Mutating an antibody Fv against a HicA family toxin

The target is a type II toxin-antitoxin system HicA family toxin from the Parcubacteria group.

Target sequence: MPEEDKIQRKELWRSLNNVRQGDWEKAGKRLGLDVFRYYGKGDHYVIRDPAYPDPSDYRGLITTVDKALNKISNQKIFKQILNCGIPEDNIWRALKMLK

Starting Fv, with heavy (HC) and light (LC) chains each numbered sequentially: VH: DVQLQESGPSLVKPSQTLSLTCSVTGDTIGTFIMSWIRKFPGNRLEYMGYVRMKSRTNYNPSLKSRISITRDTSKNQYYLDLNSVTTEDTATYYCANPREGYWGQGTLVTVSA VL: DIVLTQSPATLSVTPGNSVSLSCRASQSVKELLHWYQQKSHESPRLLIKYASERLSGIPSRFSGSGSGTDFTLSINSVETEDFGMYFCQQSYSLPRTFGGGTKLEIK

Co-folded model of the target and the binder:
């Protein structure tokens, strides 16, 4: 990839502190993943592999998205989604951070 | 919105391999998993199998020795190969992401001598 | 394989009346039961997922209920556009399976 694109991706990576819980919910849905909301103690979303549709099947868990997020937690979520085989730029596009 | 379109032959002879292509256009970032489903004469539906990201597959055991589902992510295409067909494989074939409610229009494949 | 038995096979109804379509699973599928509509010469259309969750854009006259082995799709005040085939589908166990369908037709 061109050098300017590599610089842009590194800047996007460093700026993940701006991503909120709702952005991940929408991104997960746009990527074709299963997204569930869990209420109560530790309110959060769960992003799951649709190959394991049963919400209680631990094998389908990709990541959890807590209400309080920072750059490090957002980078972890990003990596866990990337590990599913989803192209990096599709994740950026699902977050509306890349066109 | 995503559009799915099946393509391939409408007539296949017994013992040959049925090969179909599913082309995905529009918002392609949402295609984590792609399924093949067929509808027999008489309105019976059969889930044939799927391929997901990292090319992992799951096939209906009734088709296990005859079916192959593959993908080419650079072309946004998904493929069905069904070997050693008989007249009982005559059906309308769909590619689908049914959890998101996306189905192709379907293609009728007749297996006849 | 989990067998889904739909009844009745054919259901004749006058528009304006309400109907219920049954899907019974050979073993529990929890809530992992989904409903599709297929009209003549069209692709299937997902109506209800997870037994009771209506998809965006599906009219409110459609509703789903049940869990475990017994599931129902209800259509209140059937409209002429509702006639066609209805299929249930389970995603709890592999292979995923469909019911035999219920044909909804004008009386």
């Amino acid at each position: 990839m061109p050098e300017e694109d590599k610089i842009q991706r590194k800047e996007l990576w460093r700026s993940l502190n701006n991503v909120r819980q709702g952005d991940w919910e929408k991104a997960g849905k746009r990527l074709g993943l299963d997204v569930f909301r869990y209420y109560g103690k530790g309110d959060h979303y769960v992003i799951r592999d649709p190959a394991y549709p049963d919400p209680s099947d631990y094998r389908g868990l990709i990541t959890t998205v807590d209400k309080a997020l920072n750059k490090i937690s957002n980078q972890k979520i990003f990596k866990q989604i990337l590990n599913c085989g989803i192209p990096e730029d599709n994740i950026w596009r699902a977050l509306k951070m890349l066109k | 919105d995503v559009q799915l379109q099946e393509s391939g032959p409408s007539l296949v002879k017994p013992s040959q391999t049925l090969s179909l292509t599913c082309s995905v256009t529009g918002d392609t970032i949402g295609t984590f998993i792609m399924s093949w489903i067929r509808k027999f004469p008489g309105n019976r539906l059969e889930y044939m199998g799927y391929v997901r990201m990292k090319s992992r597959t799951n096939y209906n055991p009734s088709l296990k020795s005859r079916i192959s589902i593959t993908r080419d992510t650079s072309k946004n295409q998904y493929y069905l190969d069904l070997n050693s067909v008989t007249t009982e494989d005559t059906a309308t074939y769909y590619c689908a992401n049914p959890r998101e409610g996306y189905w192709g229009q379907g293609t009728l494949v007749t297996v006849s001598a | 394989d989990i067998v889904l038995t739909q009844s009745p096979a054919t259901l004749s109804v006058t528009p304006g009346n309400s109907v219920s379509l049954s899907c019974r699973a050979s073993q529990s599928v929890k809530e992992l039961l989904h409903w599709y509509q297929q009209k003549s010469h069209e692709s299937p259309r997902l109506l209800i997922k997870y037994a009771s969750e209506r998809l965006s854009g599906i009219p409110s006259r459609f509703s789903g209920s049940g869990s475990g082995t017994d599931f129902t799709l209800s259509i209140n005040s059937v409209e002429t556009e509702d006639f066609g085939m209805y299929f249930c589908q389970q995603s709890y166990s592999l292979p995923r399976t469909f019911g035999g369908g219920t044909k909804l037709e004008i009386k």

Every structure and binding outcome here comes from computation, and nothing has been measured.

The first variant has serine in place of HC Gly30, a CDR-H1 residue that makes a backbone-to-backbone hydrogen bond with target Arg30. With serine introduced, the predicted verdict for binding is impairment. That bond survives and HC Ile29 now leans on target Arg30, but LC Lys30 loses its hydrogen bond to target Ser56. The loop may need glycine's small size or flexibility.

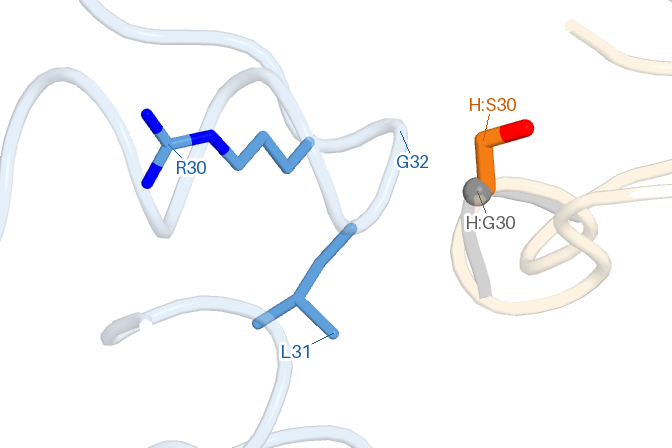
Serine in place of HC Gly30 near target Arg30, Leu31 and Gly32, with the old side chain gray, the new one orange and target residues blue. Here and below, any dashes link polar atoms that lie close in one sampled model; a bond that most other predictions lack is treated as absent in the text.

Next comes isoleucine in place of HC Lys54 in CDR-H2. The lysine hydrogen bonds to the backbone of target Asn83 and rests against Cys84 and Gly85. The variant's predicted grip loosens sharply, and no reliable bound arrangement emerges. A branched, nonpolar side chain probably suits this exposed backbone poorly.

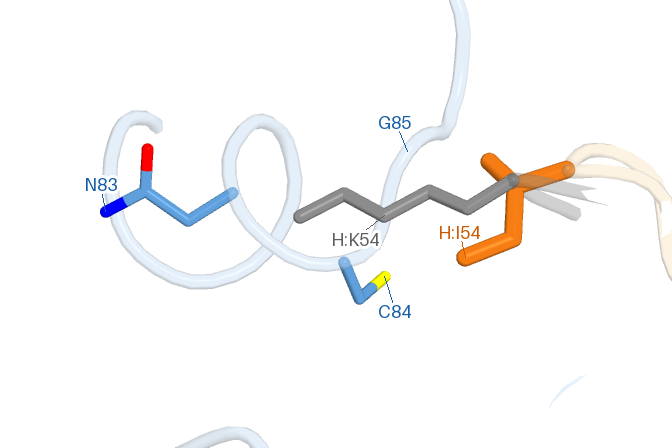
Isoleucine in place of HC Lys54, with target Asn83, Cys84 and Gly85.

Phenylalanine in place of HC Lys54 replaces the same contacts with target Asn83 to Gly85. Introduced into the parent sequence, it produces a large loss in predicted binding. Again the complex cannot be modelled with confidence, which suggests that hydrophobic bulk is unwelcome here.

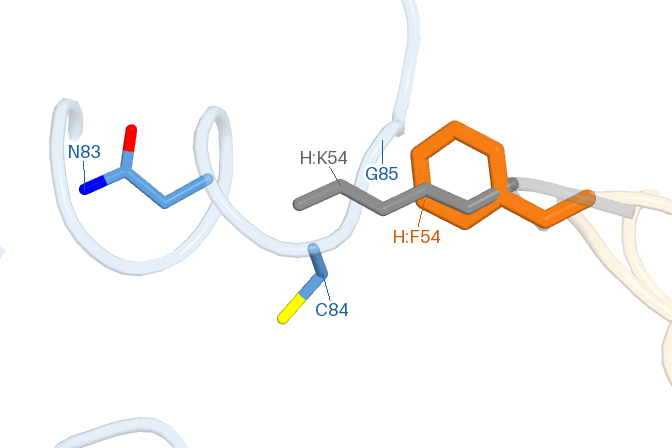
Phenylalanine in place of HC Lys54, with target Asn83, Cys84 and Gly85.

In CDR-L3, methionine goes in place of LC Tyr92, which lies against target Asp54. The binder's computed hold is essentially unchanged. Methionine only grazes the aspartate, so the ring's contact seems to add little. The tyrosine stays.

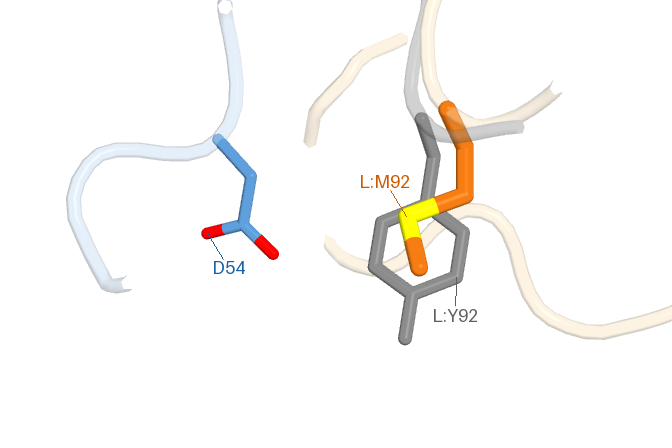
Methionine in place of LC Tyr92, with target Asp54.

Arginine in place of HC Gly30 returns to the residue whose backbone bonds to target Arg30. With this mutation, the prediction is impaired binding. The new arginine and HC Ile29 both touch target Arg30, but the hydrogen bond is gone. Like charges may contribute, although serine's setback points to a broader preference for glycine.

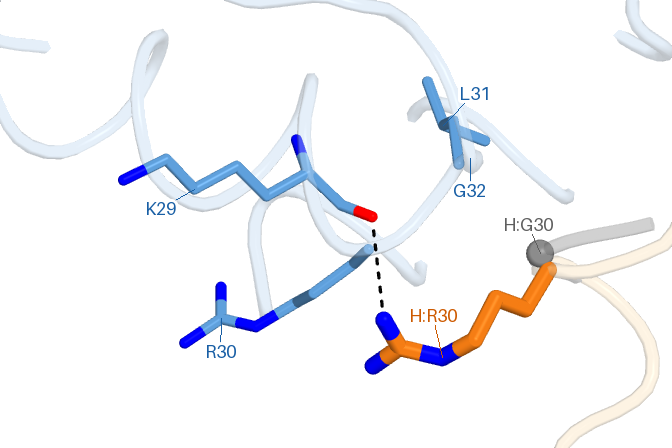
Arginine in place of HC Gly30, with target Lys29, Arg30, Leu31 and Gly32.

Threonine in place of HC Arg52 alters a CDR-H2 residue that forms a salt bridge with target Asp49 and a hydrogen bond to the Cys84 backbone. The modelled grip loosens greatly. Threonine just brushes target Ala51, while HC Arg56 takes over the salt bridge and HC Tyr50 bonds to the Ala51 backbone. These substitutes apparently cannot replace a positive charge at HC position 52 itself.

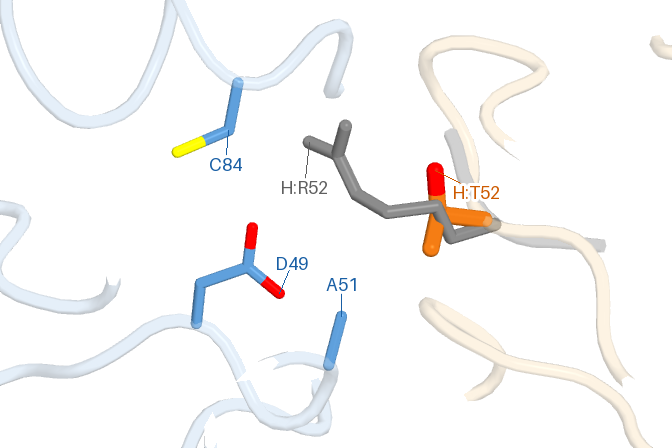
Threonine in place of HC Arg52, with target Asp49, Ala51 and Cys84.

The next mutation is valine in place of HC Ile29, which sits in CDR-H1 against the helical target residues Asn90, Arg93 and Ala94. It produces a steep drop in predicted binding. Valine keeps Arg93 but trades the other two for target Arg30 and Leu31, and LC Ser91 comes off target Pro53. The shorter side chain probably underfills the site and lets the binder shift.

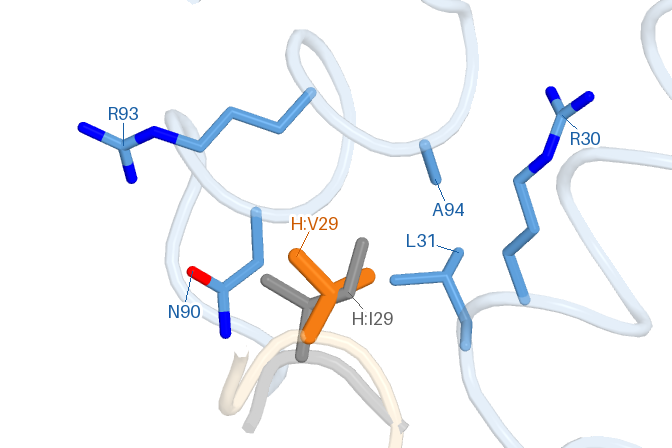
Valine in place of HC Ile29, with target Arg30, Leu31, Asn90, Arg93 and Ala94.

Over in CDR-L1, tyrosine goes in place of LC Leu32, which contacts Pro53 and Asp54 in a target loop. The binder's predicted hold is much weaker, with no trustworthy model of the complex. The ring may be too large for the space beside that loop.

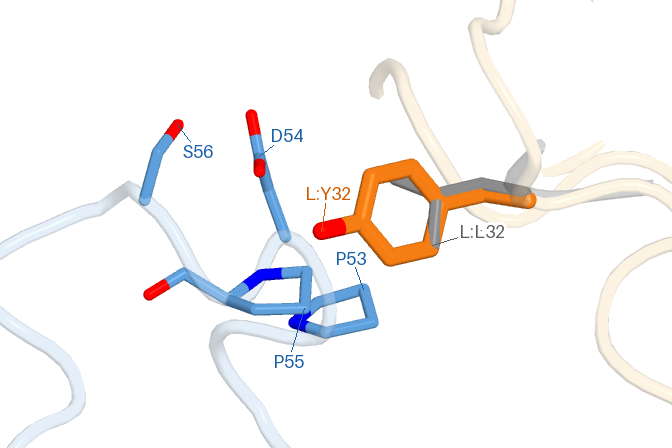
Tyrosine in place of LC Leu32, laid onto the parent's pose, with target Pro53, Asp54, Pro55 and Ser56.

Lysine in place of HC Arg52 changes the partner of target Asp49 and the Cys84 backbone. With lysine introduced, the computed verdict is improvement. The salt bridge persists, and the lysine lies against target Ala51 instead of bonding to Cys84. HC Arg99 gains contact with target Pro50, while LC Ser91 loses Pro53. A slimmer side chain with the same charge plausibly fits better. This variant becomes the parent sequence.

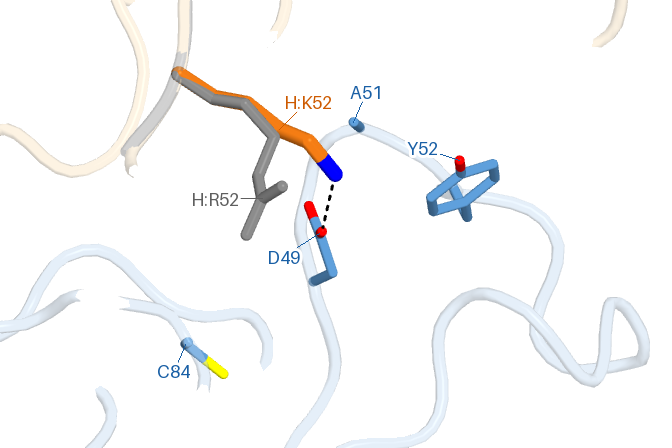
Lysine in place of HC Arg52, with target Asp49, Ala51, Tyr52 and Cys84.

On that background, asparagine goes in place of HC Lys54, the residue bonded to the target Asn83 backbone. The predicted grip neither tightens nor loosens appreciably. Asparagine scarcely reaches target Cys84 and Gly85, while HC Met53 picks up target Pro87. The lysine's charge and hydrogen bond thus appear dispensable with this polar replacement, but the parent sequence keeps lysine.

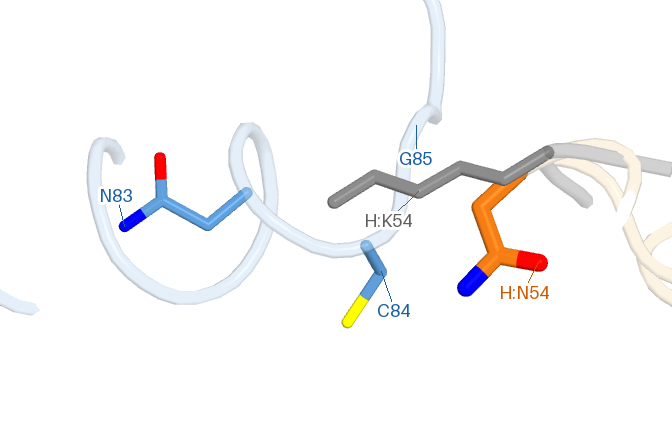
Asparagine in place of HC Lys54, with target Asn83, Cys84 and Gly85.

Asparagine in place of HC Lys52 swaps out the residue that pairs with target Asp49 and touches Ala51. It produces a large loss in computed binding. Asparagine still hydrogen bonds to Asp49, and new contacts include a salt bridge from HC Asp27 to target Arg93, but the one from LC Lys30 to target Asp54 is among those lost. As with threonine, a short neutral residue seems a poor substitute for a long positive one.

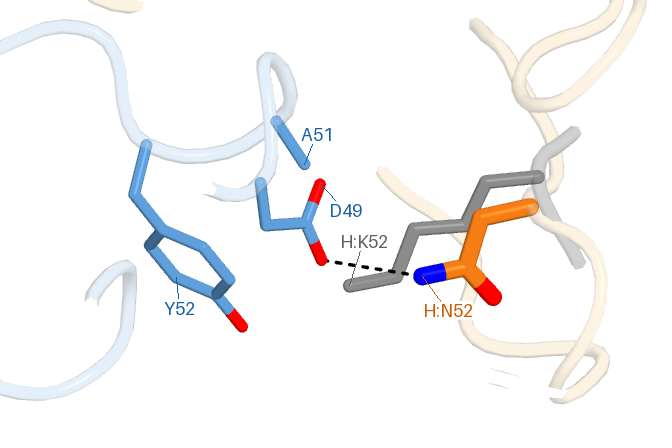
Asparagine in place of HC Lys52, with target Asp49, Ala51 and Tyr52.

Now consider tyrosine in place of HC Phe32, a CDR-H1 residue nestled among target Leu33, Asp49, Pro50, Cys84 and Ile86. The modelled hold is about the same. Tyrosine keeps these contacts except Cys84 and adds a hydrogen bond to Asp49, so the ring probably does most of the work. Phenylalanine is retained.

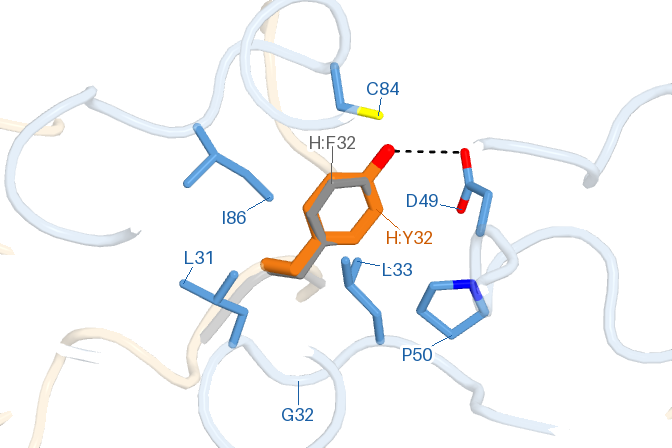
Tyrosine in place of HC Phe32, with target Leu33, Asp49, Pro50, Cys84 and Ile86.

Lysine in place of HC Tyr50 changes a CDR-H2 residue resting on target Ala51. With this mutation, the predicted verdict is severe impairment, and no dependable binding pose is found. The tyrosine's modest contact does not explain so large an effect, though its ring may also support the neighboring antibody loops.

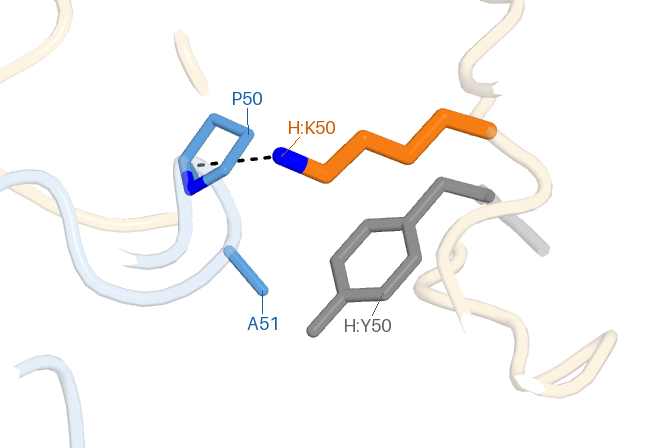
Lysine in place of HC Tyr50, with target Pro50 and Ala51.

Leucine in place of HC Ile29 revisits the contact with target Asn90, Arg93 and Ala94. The computed grip stays much as it is. Leucine touches the same residues, suggesting that side chain size matters more here than where it branches. The parent sequence is unchanged.

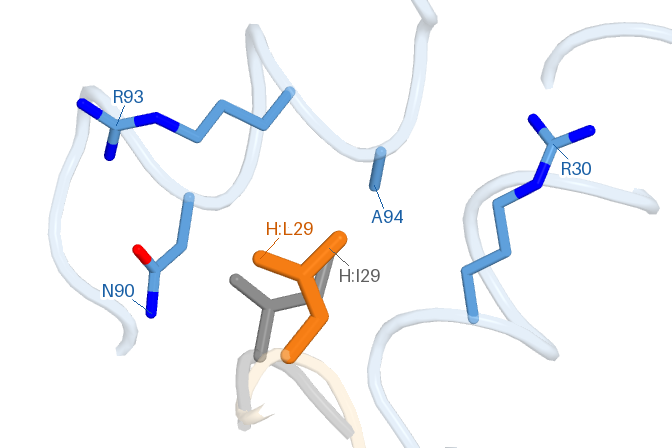
Leucine in place of HC Ile29, with target Arg30, Asn90, Arg93 and Ala94.

Threonine in place of HC Lys54 again replaces the residue lying along target Asn83 to Gly85. Introduced into the parent sequence, it produces a loss in predicted binding. Threonine makes only glancing contact with Cys84 and Gly85, just like the tolerated asparagine, so contacts do not explain the difference. Branching next to the backbone, shared with isoleucine, may be awkward for this loop.

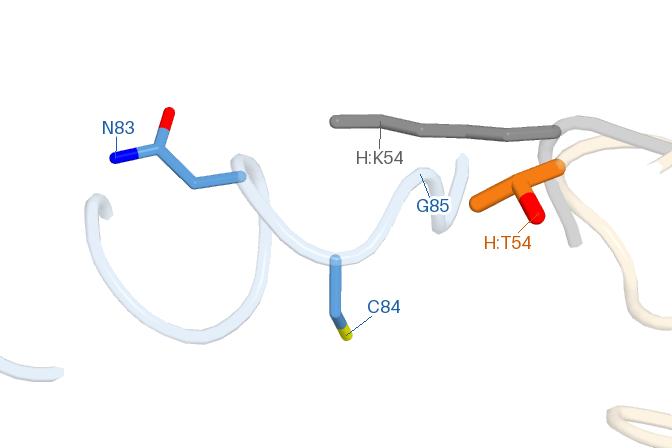
Threonine in place of HC Lys54, with target Asn83, Cys84 and Gly85.

Another variant has phenylalanine in place of LC Leu32, the neighbor of target Pro53 and Asp54. Its predicted hold is weaker. The ring keeps both contacts and reaches target Pro55, but HC Arg99 leaves target Pro50 and LC Lys30 loses its bond to target Ser56. Together with the tyrosine result, this suggests that an aromatic ring crowds the loop and disturbs other contacts.

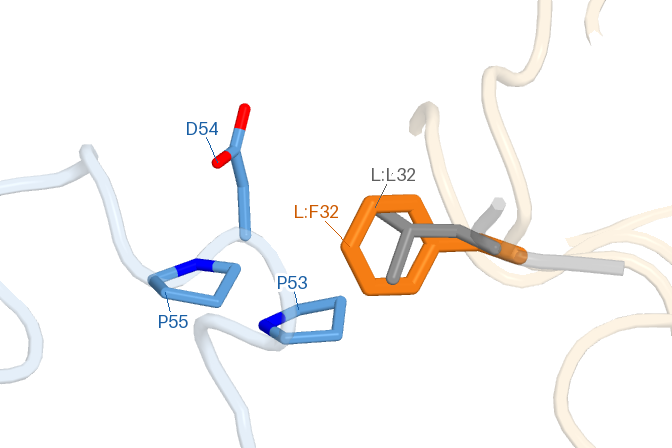
Phenylalanine in place of LC Leu32, with target Pro53, Asp54 and Pro55.

Tyrosine goes in place of HC Ile29, which lies against target Asn90, Arg93 and Ala94. With tyrosine introduced, the predicted verdict is improvement. It gives up Asn90 but spans target Arg30, Leu31, Arg93 and Ala94, and hydrogen bonds to Lys96. Bridging both helices with a polar-tipped ring apparently outweighs losing the HC Gly30 backbone bond and the HC Arg99 contact with target Pro50. This becomes the parent sequence.

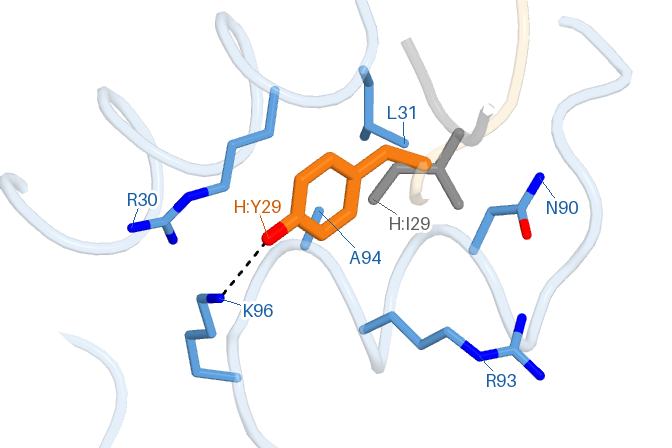
Tyrosine in place of HC Ile29, with target Arg30, Leu31, Asn90, Arg93, Ala94 and Lys96.

Glycine in place of HC Phe32 removes the ring seated among target Leu33, Asp49, Pro50, Cys84 and Ile86. The modelled grip loosens drastically. Glycine forms a backbone hydrogen bond with target Leu31 and HC Met53 moves onto target Leu33 and Asp49, while HC Tyr29 loses Leu31. The rearrangement probably cannot make up for the missing ring, so phenylalanine stays.

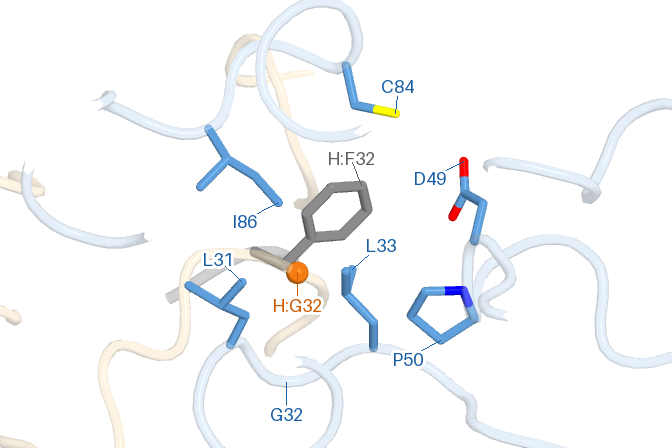
Glycine in place of HC Phe32, with target Leu31, Leu33, Asp49, Pro50, Cys84 and Ile86.

The best design overall carries tyrosine in place of HC Ile29 and lysine in place of HC Arg52. It is predicted to bind far better than the starting Fv, with a confidently modelled interface.

Final sequence: VH: DVQLQESGPSLVKPSQTLSLTCSVTGDTYGTFIMSWIRKFPGNRLEYMGYVKMKSRTNYNPSLKSRISITRDTSKNQYYLDLNSVTTEDTATYYCANPREGYWGQGTLVTVSA VL: DIVLTQSPATLSVTPGNSVSLSCRASQSVKELLHWYQQKSHESPRLLIKYASERLSGIPSRFSGSGSGTDFTLSINSVETEDFGMYFCQQSYSLPRTFGGGTKLEIK

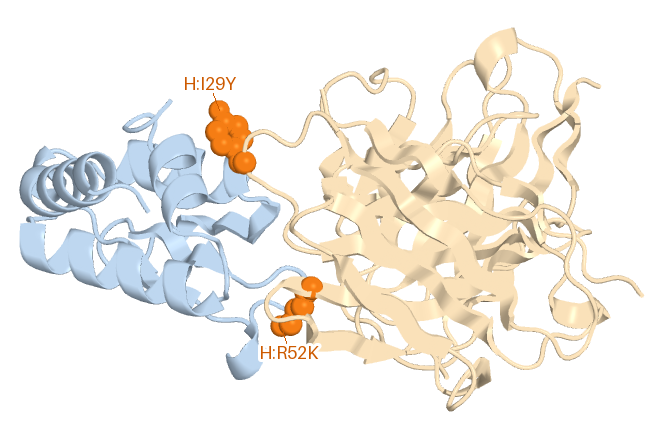
The final complex, with the target pale blue, the binder pale orange and the side chains that differ from the start as orange spheres.

Against this target, the predictions favor an aromatic ring at HC position 32, seated among target Leu33, Pro50 and Ile86, and a positive charge beside it at HC position 52 to meet target Asp49, with lysine ahead of arginine. HC position 29 does best with tyrosine, which spans two helices and reaches target Lys96. They also favor keeping HC Gly30, HC Tyr50 and LC Leu32, with lysine or asparagine at HC position 54. Salt bridges from HC Arg99 to target Asp34 and from LC Lys30 to target Asp54 flank this core, though neither residue is tested by mutation.

The models argue against shortening HC position 29, removing the ring at HC position 32, neutralizing HC position 52 or putting lysine at HC position 50. They also disfavor hydrophobic or beta-branched residues at HC position 54, serine or arginine at HC position 30, and aromatic rings at LC position 32.